Designing a Minibinder for a Very Short Patch Repair Endonuclease

The surface this binder covers is mostly helical, with short strands and loops alongside, and it mixes hydrophobic side chains with charged ones. It belongs to a very short patch repair endonuclease from Eubacteriales. The binder has 66 residues and three helices. All structures and binding outcomes here are computational estimates, and none has been measured.

Target sequence: MRYRKNYKKLPGTPDIAITKYRIAIFCDSEFFHGYNWEIKKQKLGHNREYWIKKIERNMARDRENNFKLIAMDWIPMHFWGQEIQKHTGECVQAVEDLIFELQMSQFDVMISGTRDYIEDIKL

Starting binder: NRYKKVVDDFYKIYPKHKDIVEKQGLTKREAFQIYLRALRAYEKKDNIEDYFEDAVKKYKLYKELQ

In silico complex, binder last:
């Protein structure tokens, strides 16, 4: 499977870009991207005002970059740094599961016709 | 079947967002594609319906900037 590292051609420069399936993968540092932000924000002490401004700006930028990617028909996926370090296999599995779903969706489109697909799935 | 659940969930929320989707000039099918991508992105940061609605509102703007 072909992929690109630090793909600067996309909003936010994803750490890994899987171009065949338009998957943009981001490895987010917990501190700089606001992991558990409501609690972490209250516990900031040293240079509090500077760090609140910086982290909230990063979170807003992440959100806007996700919307830009969606408008390019890309799928942004974000993993926390600790998820990657402690649960590498689960992160890889999540990406592989997404690829499988995309492959199945493409197959369903080719066979069933996409216009009626959403309208006909009512149980 | 995970895909069927995603489709069912979309049908449950789409009526609440139909007006904004149509106001943006998007089809129901286009909105579903935006929803699929929003599902992958939202888990870390937001409520899915709010996230989806914002993605819809910004879709044409960001598409034109590319």
């Amino acid at each position: 499977m072909r992929y690109r590292k630090n793909y600067k051609k996309l909003p936010g420069t994803p750490d890994i870009a899987i171009t065949k399936y338009r998957i943009a993968i981001f490895c987010d540092s917990e501190f700089f991207h606001g992991y558990n932000w409501e609690i972490k924000k209250q516990k900031l002490g040293h240079n509090r005002e500077y760090w609140i401004k910086k982290i909230e700006r990063n979170m807003a930028r992440d959100r806007e970059n996700n919307f830009k990617l969606i408008a390019m028909d890309w799928i942004p996926m974000h993993f926390w740094g600790q998820e990657i370090q402690k649960h590498t296999g689960e992160c890889v599995q999540a990406v592989e599961d997404l690829i499988f779903e995309l492959q199945m969706s493409q197959f369903d489109v080719m066979i069933s016709g996409t216009r009626d697909y959403i309208e006909d799935i009512k149980l | 079947n995970r895909y069927k659940k995603v489709v069912d969930d979309f049908y449950k929320i789409y009526p609440k967002h139909k007006d904004i989707v149509e106001k943006q000039g998007l089809t129901k099918r286009e909105a579903f594609q935006i929803y699929l991508r929003a599902l992958r992105a939202y888990e870390k940061k937001d409520n899915i319906e709010d996230y989806f609605e914002d993605a819809v509102k910004k879709y044409k703007l960001y598409k034109e900037l590319q």

At the start, the binder's third helix lies across target F67, its second helix meets target I70 and I75, and its first reaches target E101 and E119. Each mutant is made from the best design so far and compared with it. Substitutions always refer to the binder.

What happens with F32L in the second helix and D54L and A55M in the third? Prediction: the mutant comes out far behind. Binder F32 originally packs against target I118, while binder D54 and A55 touch target F67, with D54 also forming a salt bridge to target R63. Leucine cannot supply that charge, and methionine needs more room than alanine. The mutant has no reliable pose, so these remain possible causes only.

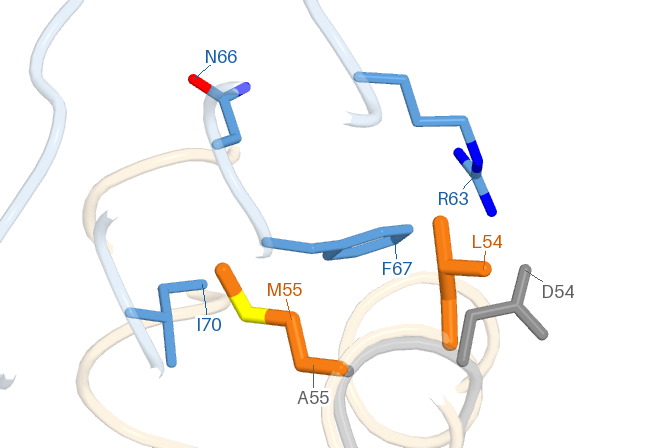
A55M and D54L near target R63, N66, F67 and I70, with old side chains gray, new ones orange and target residues blue, as in the other close-ups. The close-ups each come from a single predicted structure, whose polar contacts are dashed; the text goes by what most predictions agree on, which may be fewer bonds.

How do R40N in the second helix and D54E in the third fare? Prediction: the pair stabilizes the complex and is carried forward. Binder N40 gives up arginine's salt bridge to target E101 but still packs against target I75 and L98, hydrophobic neighbors that may suit a smaller, neutral residue. Binder E54 keeps the contacts with target R63 and F67, despite lying near the like charge of target E64. Either substitution could account for the gain.

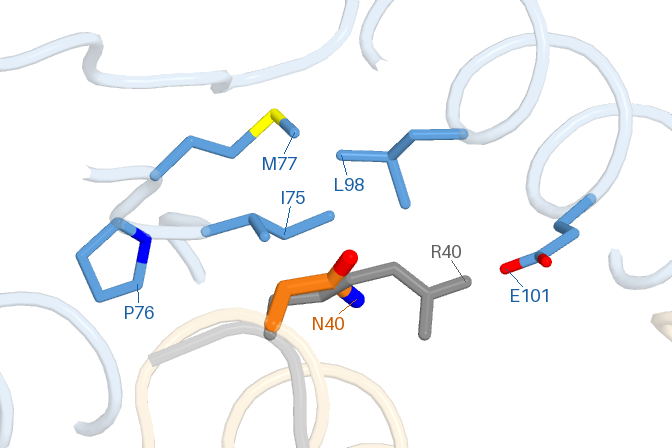
R40N among target I75, P76, M77, L98 and E101.

What about Q33S, L36F and R37F in the second helix, with E54D in the third? Prediction: the complex is strongly destabilized, and the binder sits differently. Binder R37 lies along target I70, D73, W74 and I75, whereas F37 meets target R63, N66 and F67. Binder F36 finds target I75, M77 and L98, S33 trades a hydrogen bond to target S105 for contact with target I70, and D54 has no steady partner. The new hydrophobic contacts apparently do not make up for the arrangement they replace.

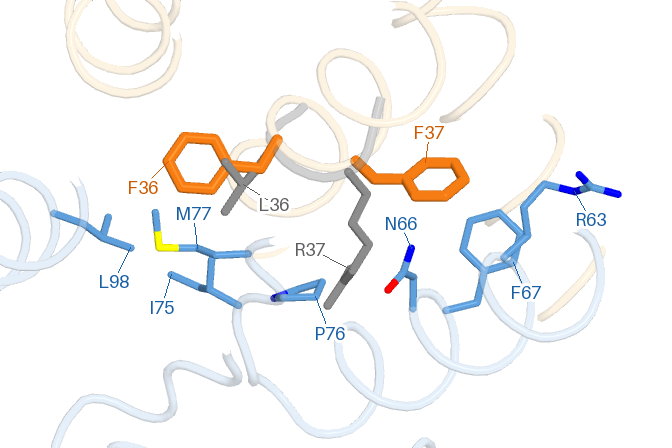
R37F and L36F with target R63, N66, F67, I75, M77 and L98.

Where do Y51M and A55M, both in the third helix, leave the design? Prediction: far behind the best design so far. Binder Y51 packs against target R63 and F67 and hydrogen-bonds to target N66, but methionine, lacking the ring and hydroxyl, keeps only F67. Binder M55 adds target I70 to its contact with F67, while hydrogen bonds to target S105 and D108 disappear elsewhere. Both the lost tyrosine and the extra bulk are plausible causes.

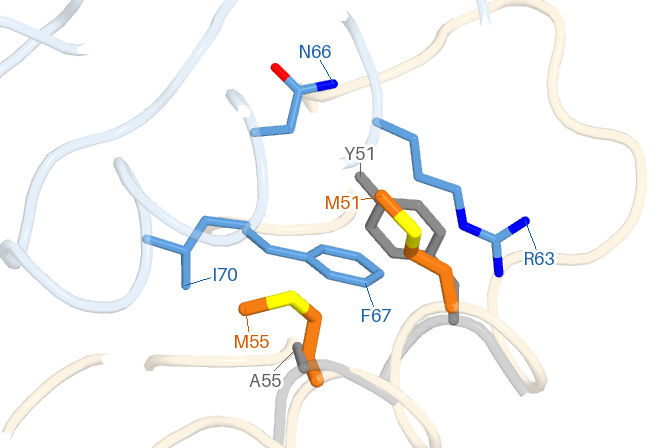
Y51M and A55M beside target R63, N66, F67 and I70.

What follows from K4E in the first helix, with K28I and R29E in the second? Prediction: this mutant comes out behind. Binder position 4 has no steady contact either way, and position 28 shifts from target E119 to I118. Binder R29 hydrogen-bonds to the backbone of target R115, which E29 only grazes, and binder F32 loses target I118. Added negative charge may be a poor fit beside a loop containing target D116 and E119.

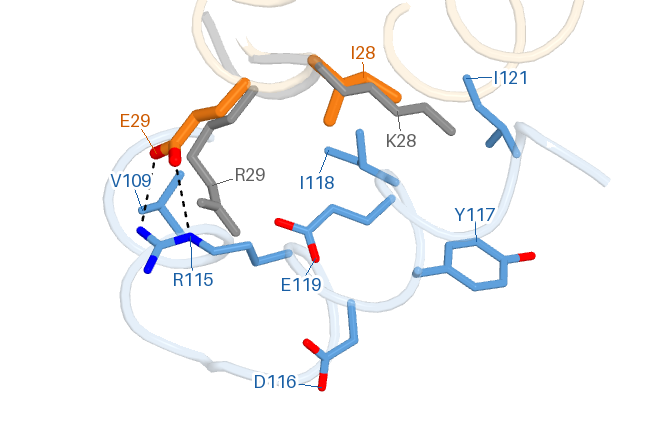
R29E and K28I by target R115, D116, I118 and E119.

Does anything change with R2N in the first helix and N40G in the second? Prediction: the mutant is about level, and the best design so far stays. Binder N2 loses arginine's salt bridge to target E101, and G40 gives up most of the packing against target I75 and L98. Meanwhile, binder A41 gains a backbone hydrogen bond with target P76. Glycine may let the backbones approach, offsetting these and other lost contacts.

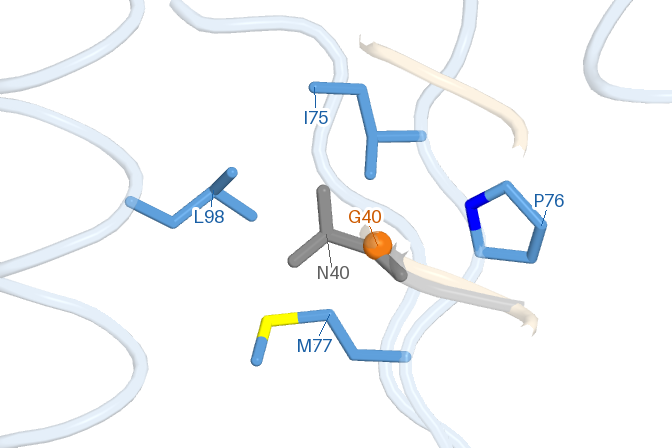
N40G next to target I75, P76, M77 and L98.

How does the complex respond to K4R in the first helix and A55V in the third? Prediction: it is greatly destabilized. Binder position 4 again has no steady partner. Binder V55 touches target I70 as well as F67, but binder Y51 loses its hydrogen bond to target N66, and contacts with target I118 and E119 drop away. As with methionine, a side chain larger than alanine may disturb the helix's seating, though position 55 is never changed alone.

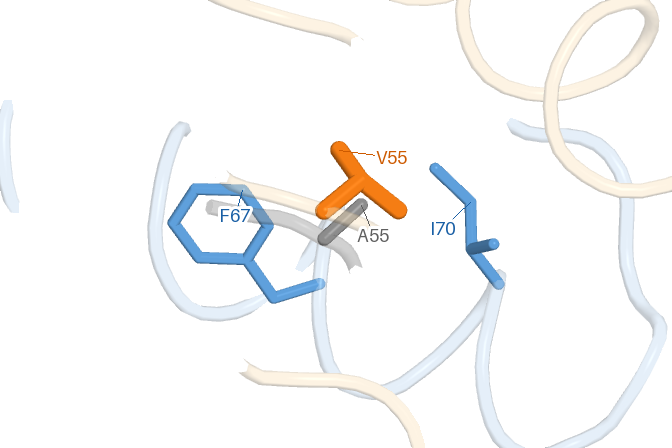
A55V against target F67 and I70.

What comes of R37Y in the second helix and Y51L in the third? Prediction: the mutant falls far behind, with no dependable pose. Tyrosine replaces the flexible, positive arginine lying across target I70, D73, W74 and I75. Leucine removes the hydroxyl that bonds to target N66. Both original residues combine packing with a polar end, which may be what this mixed surface needs.

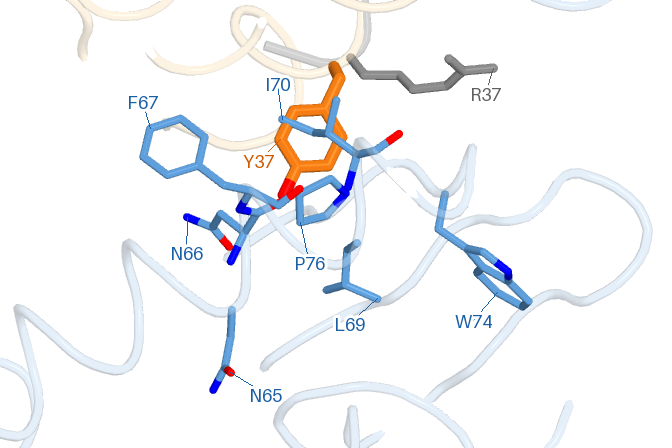
R37Y near target N66, F67, I70, W74 and P76.

Suppose F32Y and I34L in the second helix join Y62M in the third and Q66F at the tail? Prediction: the complex is much less stable, and its arrangement is uncertain. Beforehand, binder F32 touches target I118, I34 skims target I70, and Q66 rests on target M72. Binder Y62 packs against target F67 and K68 and hydrogen-bonds to target E64. Methionine cannot replace that hydroxyl, but the blame cannot be pinned on one substitution.

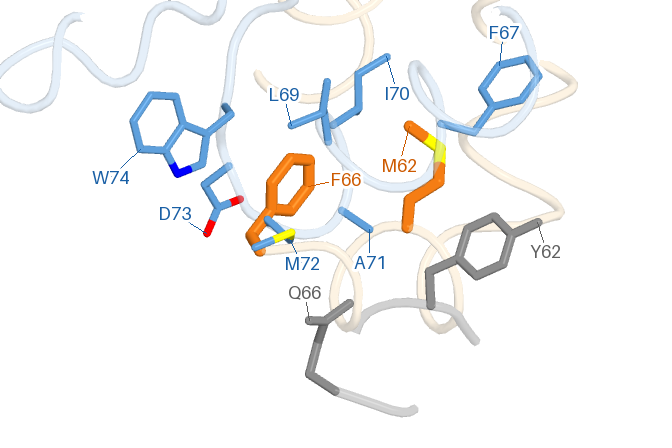
Y62M and Q66F near target F67, I70, A71, M72 and D73.

What is the effect of Q33M in the second helix and D46E in the following loop? Prediction: the mutant comes out ahead, and both are kept. Binder M33 loses glutamine's hydrogen bond to target S105 and only brushes target L102 and S105. Binder E46 preserves the salt bridge to target R63, perhaps reaching it more comfortably with its longer side chain, and binder R2 gains contact with target D97. These small shifts do not clearly explain the gain.

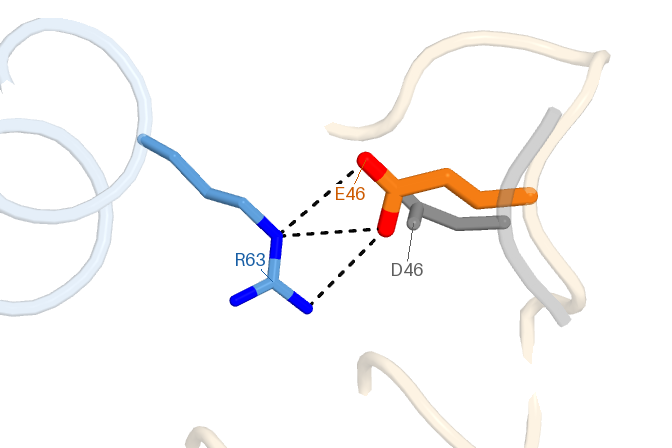
D46E with target R63.

How do E54V and Y62R, both in the third helix, compare? Prediction: they destabilize the complex severely, and the binder moves to another pose. Binder E54 and Y62 both pack against target F67, while securing target R63 and E64 respectively. Neither replacement holds a steady contact. Arginine could in principle pair with target E64, but nearby opposite charge does not guarantee a salt bridge.

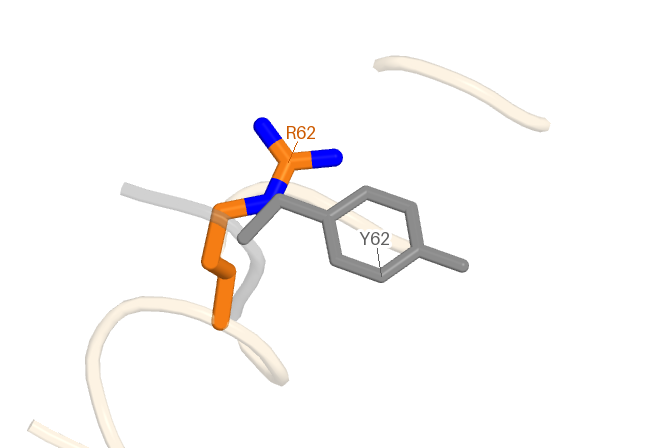
Y62R, with no target residue near enough to be drawn.

What if Y3K and Y11I in the first helix accompany F32W in the second and E54W in the third? Prediction: the mutant lands far behind, and no pose is trustworthy. In the best design so far, binder Y11 and F32 make little or no contact. Binder Y3, however, packs along target E101, M104, S105 and D108 and hydrogen-bonds to D108. Losing that ring, or the salt bridge from binder E54 to target R63, is a likelier cause.

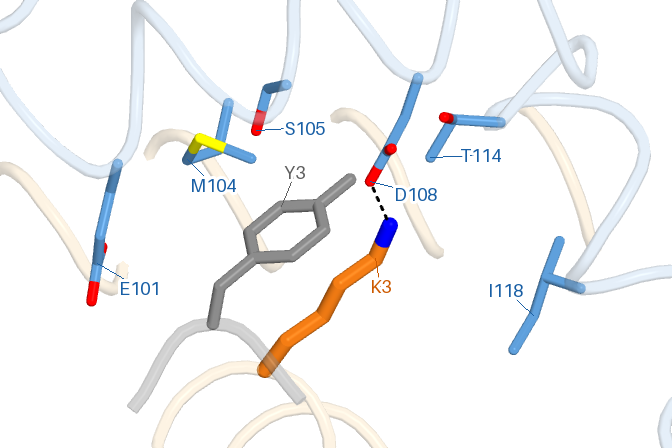
Y3K near target E101, M104, S105 and D108.

What results from R2E and K4R in the first helix, F32H in the second and Y59H in the third? Prediction: a large destabilization, with no convincing placement of the binder. Binder K4 and F32 have little contact to lose. R2E turns a salt bridge to target D97 into potential repulsion. Histidine at binder position 59 may be too short to copy tyrosine, which packs against target I70 and A71 and hydrogen-bonds to target D73.

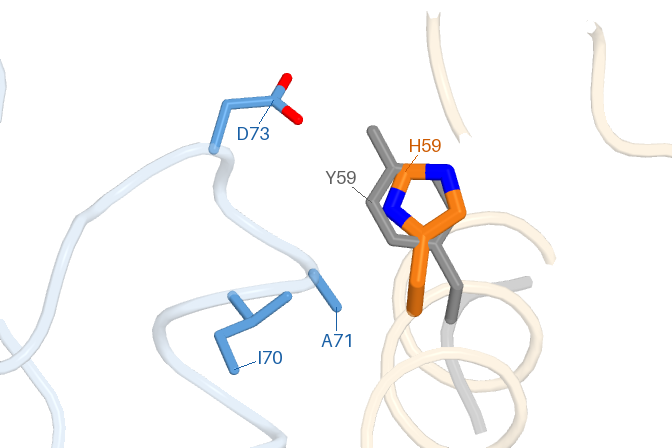
Y59H beside target I70, A71 and D73.

How does the design fare with Y3H, A38L and Y59E, one in each helix? Prediction: it comes out far behind, in a different pose. Binder H3 sits against target M77 and F79, away from the tyrosine's site near target D108. Binder L38 loses alanine's light touch on target I70, and E59 has no steady contact. Glutamate at 59 would face the negative target D73, which may contribute to the shift.

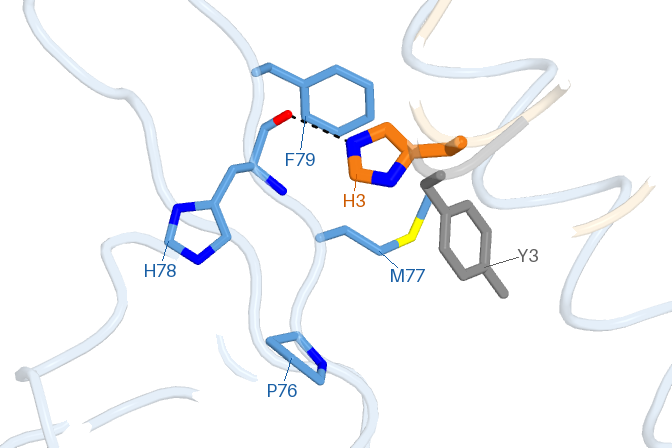
Y3H with target P76, M77, H78 and F79.

What do V6I, V7K, D8E and P15E, all in the first helix, do? Prediction: together they stabilize the complex, and all are carried forward. None of the original residues has a steady target contact. Now binder I6 packs against target E101, K7 forms a salt bridge with target D108, and E8 grazes target L123. Binder E15 makes no steady contact, though replacing proline may help the helix. Longer side chains probably extend the interface, with lysine complementing the acidic surface.

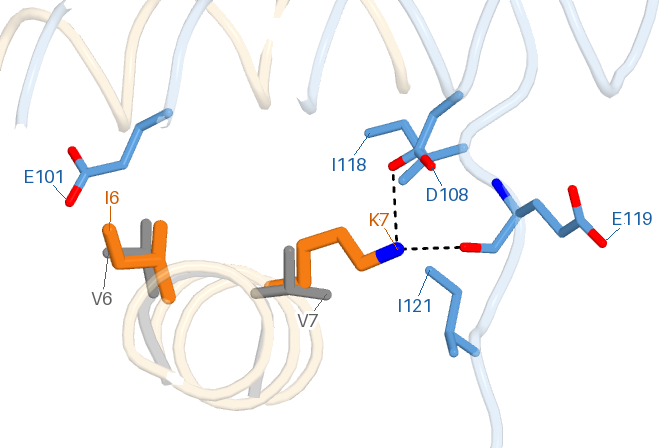
V7K and V6I near target E101, D108, I118 and E119.

And K28Q in the second helix, with Y42K and K45G in the following loop? Prediction: this mutant moves ahead and becomes the best design so far. Binder Q28 lightly touches target D116 as well as I118, which lysine also brushes. Positions 42 and 45 have no steady contact before or after, while binder L36 gains packing against target L98. The contacts explain little, though glycine may ease the loop's turn.

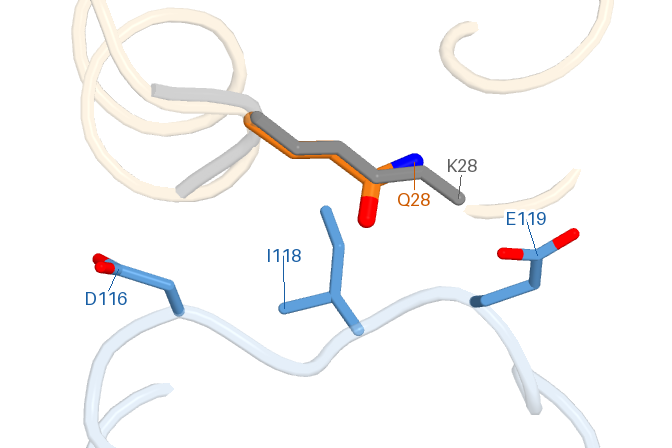
K28Q beside target D116, I118 and E119.

What happens with R2Y and I6H in the first helix and Q28N and R29H in the second? Prediction: the mutant comes out behind. Binder H6 and N28 gain hydrogen bonds to target E101 and E119 respectively. However, Y2 keeps only packing where arginine forms salt bridges with target D97 and E101. Binder H29 scarcely reaches target S105 and V109, whereas R29 hydrogen-bonds to S105 and packs against both and target D116. The lost arginines probably outweigh the new bonds.

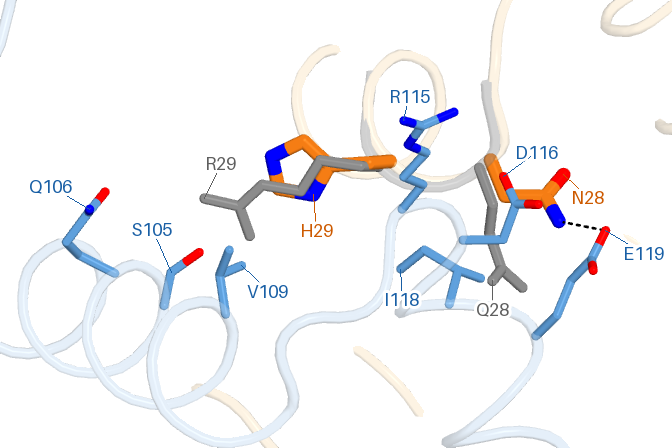
R29H and Q28N near target S105, V109, D116, I118 and E119.

The overall best design carries V6I, V7K, D8E, P15E, K28Q, Q33M, R40N, Y42K, K45G, D46E and D54E. It comes out far ahead of the start in the prediction, with a confidently modelled interface.

Final binder: NRYKKIKEDFYKIYEKHKDIVEKQGLTQREAFMIYLRALNAKEKGENIEDYFEEAVKKYKLYKELQ

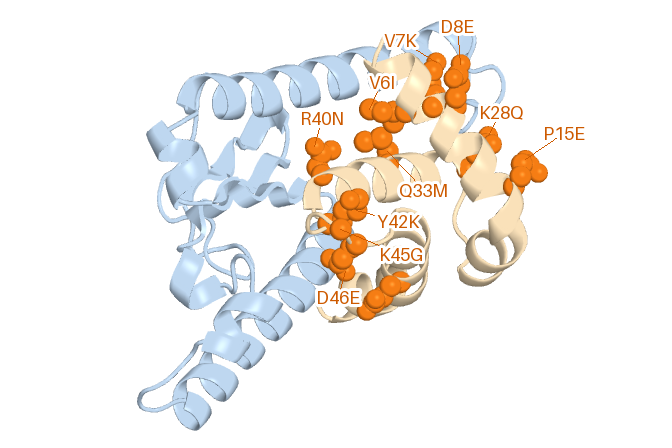
The final complex, with the target pale blue, the binder pale orange and side chains that differ from the start as orange spheres.

Since substitutions always come in groups, the preferences at single positions are inferences. Around target F67 and I70, the predictions favor a small alanine at binder position 55 and tyrosines at 51, 59 and 62, whose rings pack while their hydroxyls reach target N66, D73 and E64. They favor glutamates at binder 46 and 54 for target R63, and arginine at 37 across target I70, D73 and I75. Binder position 40 does not appear to need a long, charged side chain.

Along the target helix from D97 to V109, the predictions favor binder Y3 and I6 for packing, R2 and K7 for pairing with acidic residues, and R29 for reaching target S105. They disfavor mutants that enlarge binder position 55, remove the interface tyrosines, put an aromatic ring at 37 or a hydrophobic residue at 54, or place acids opposite the target's own.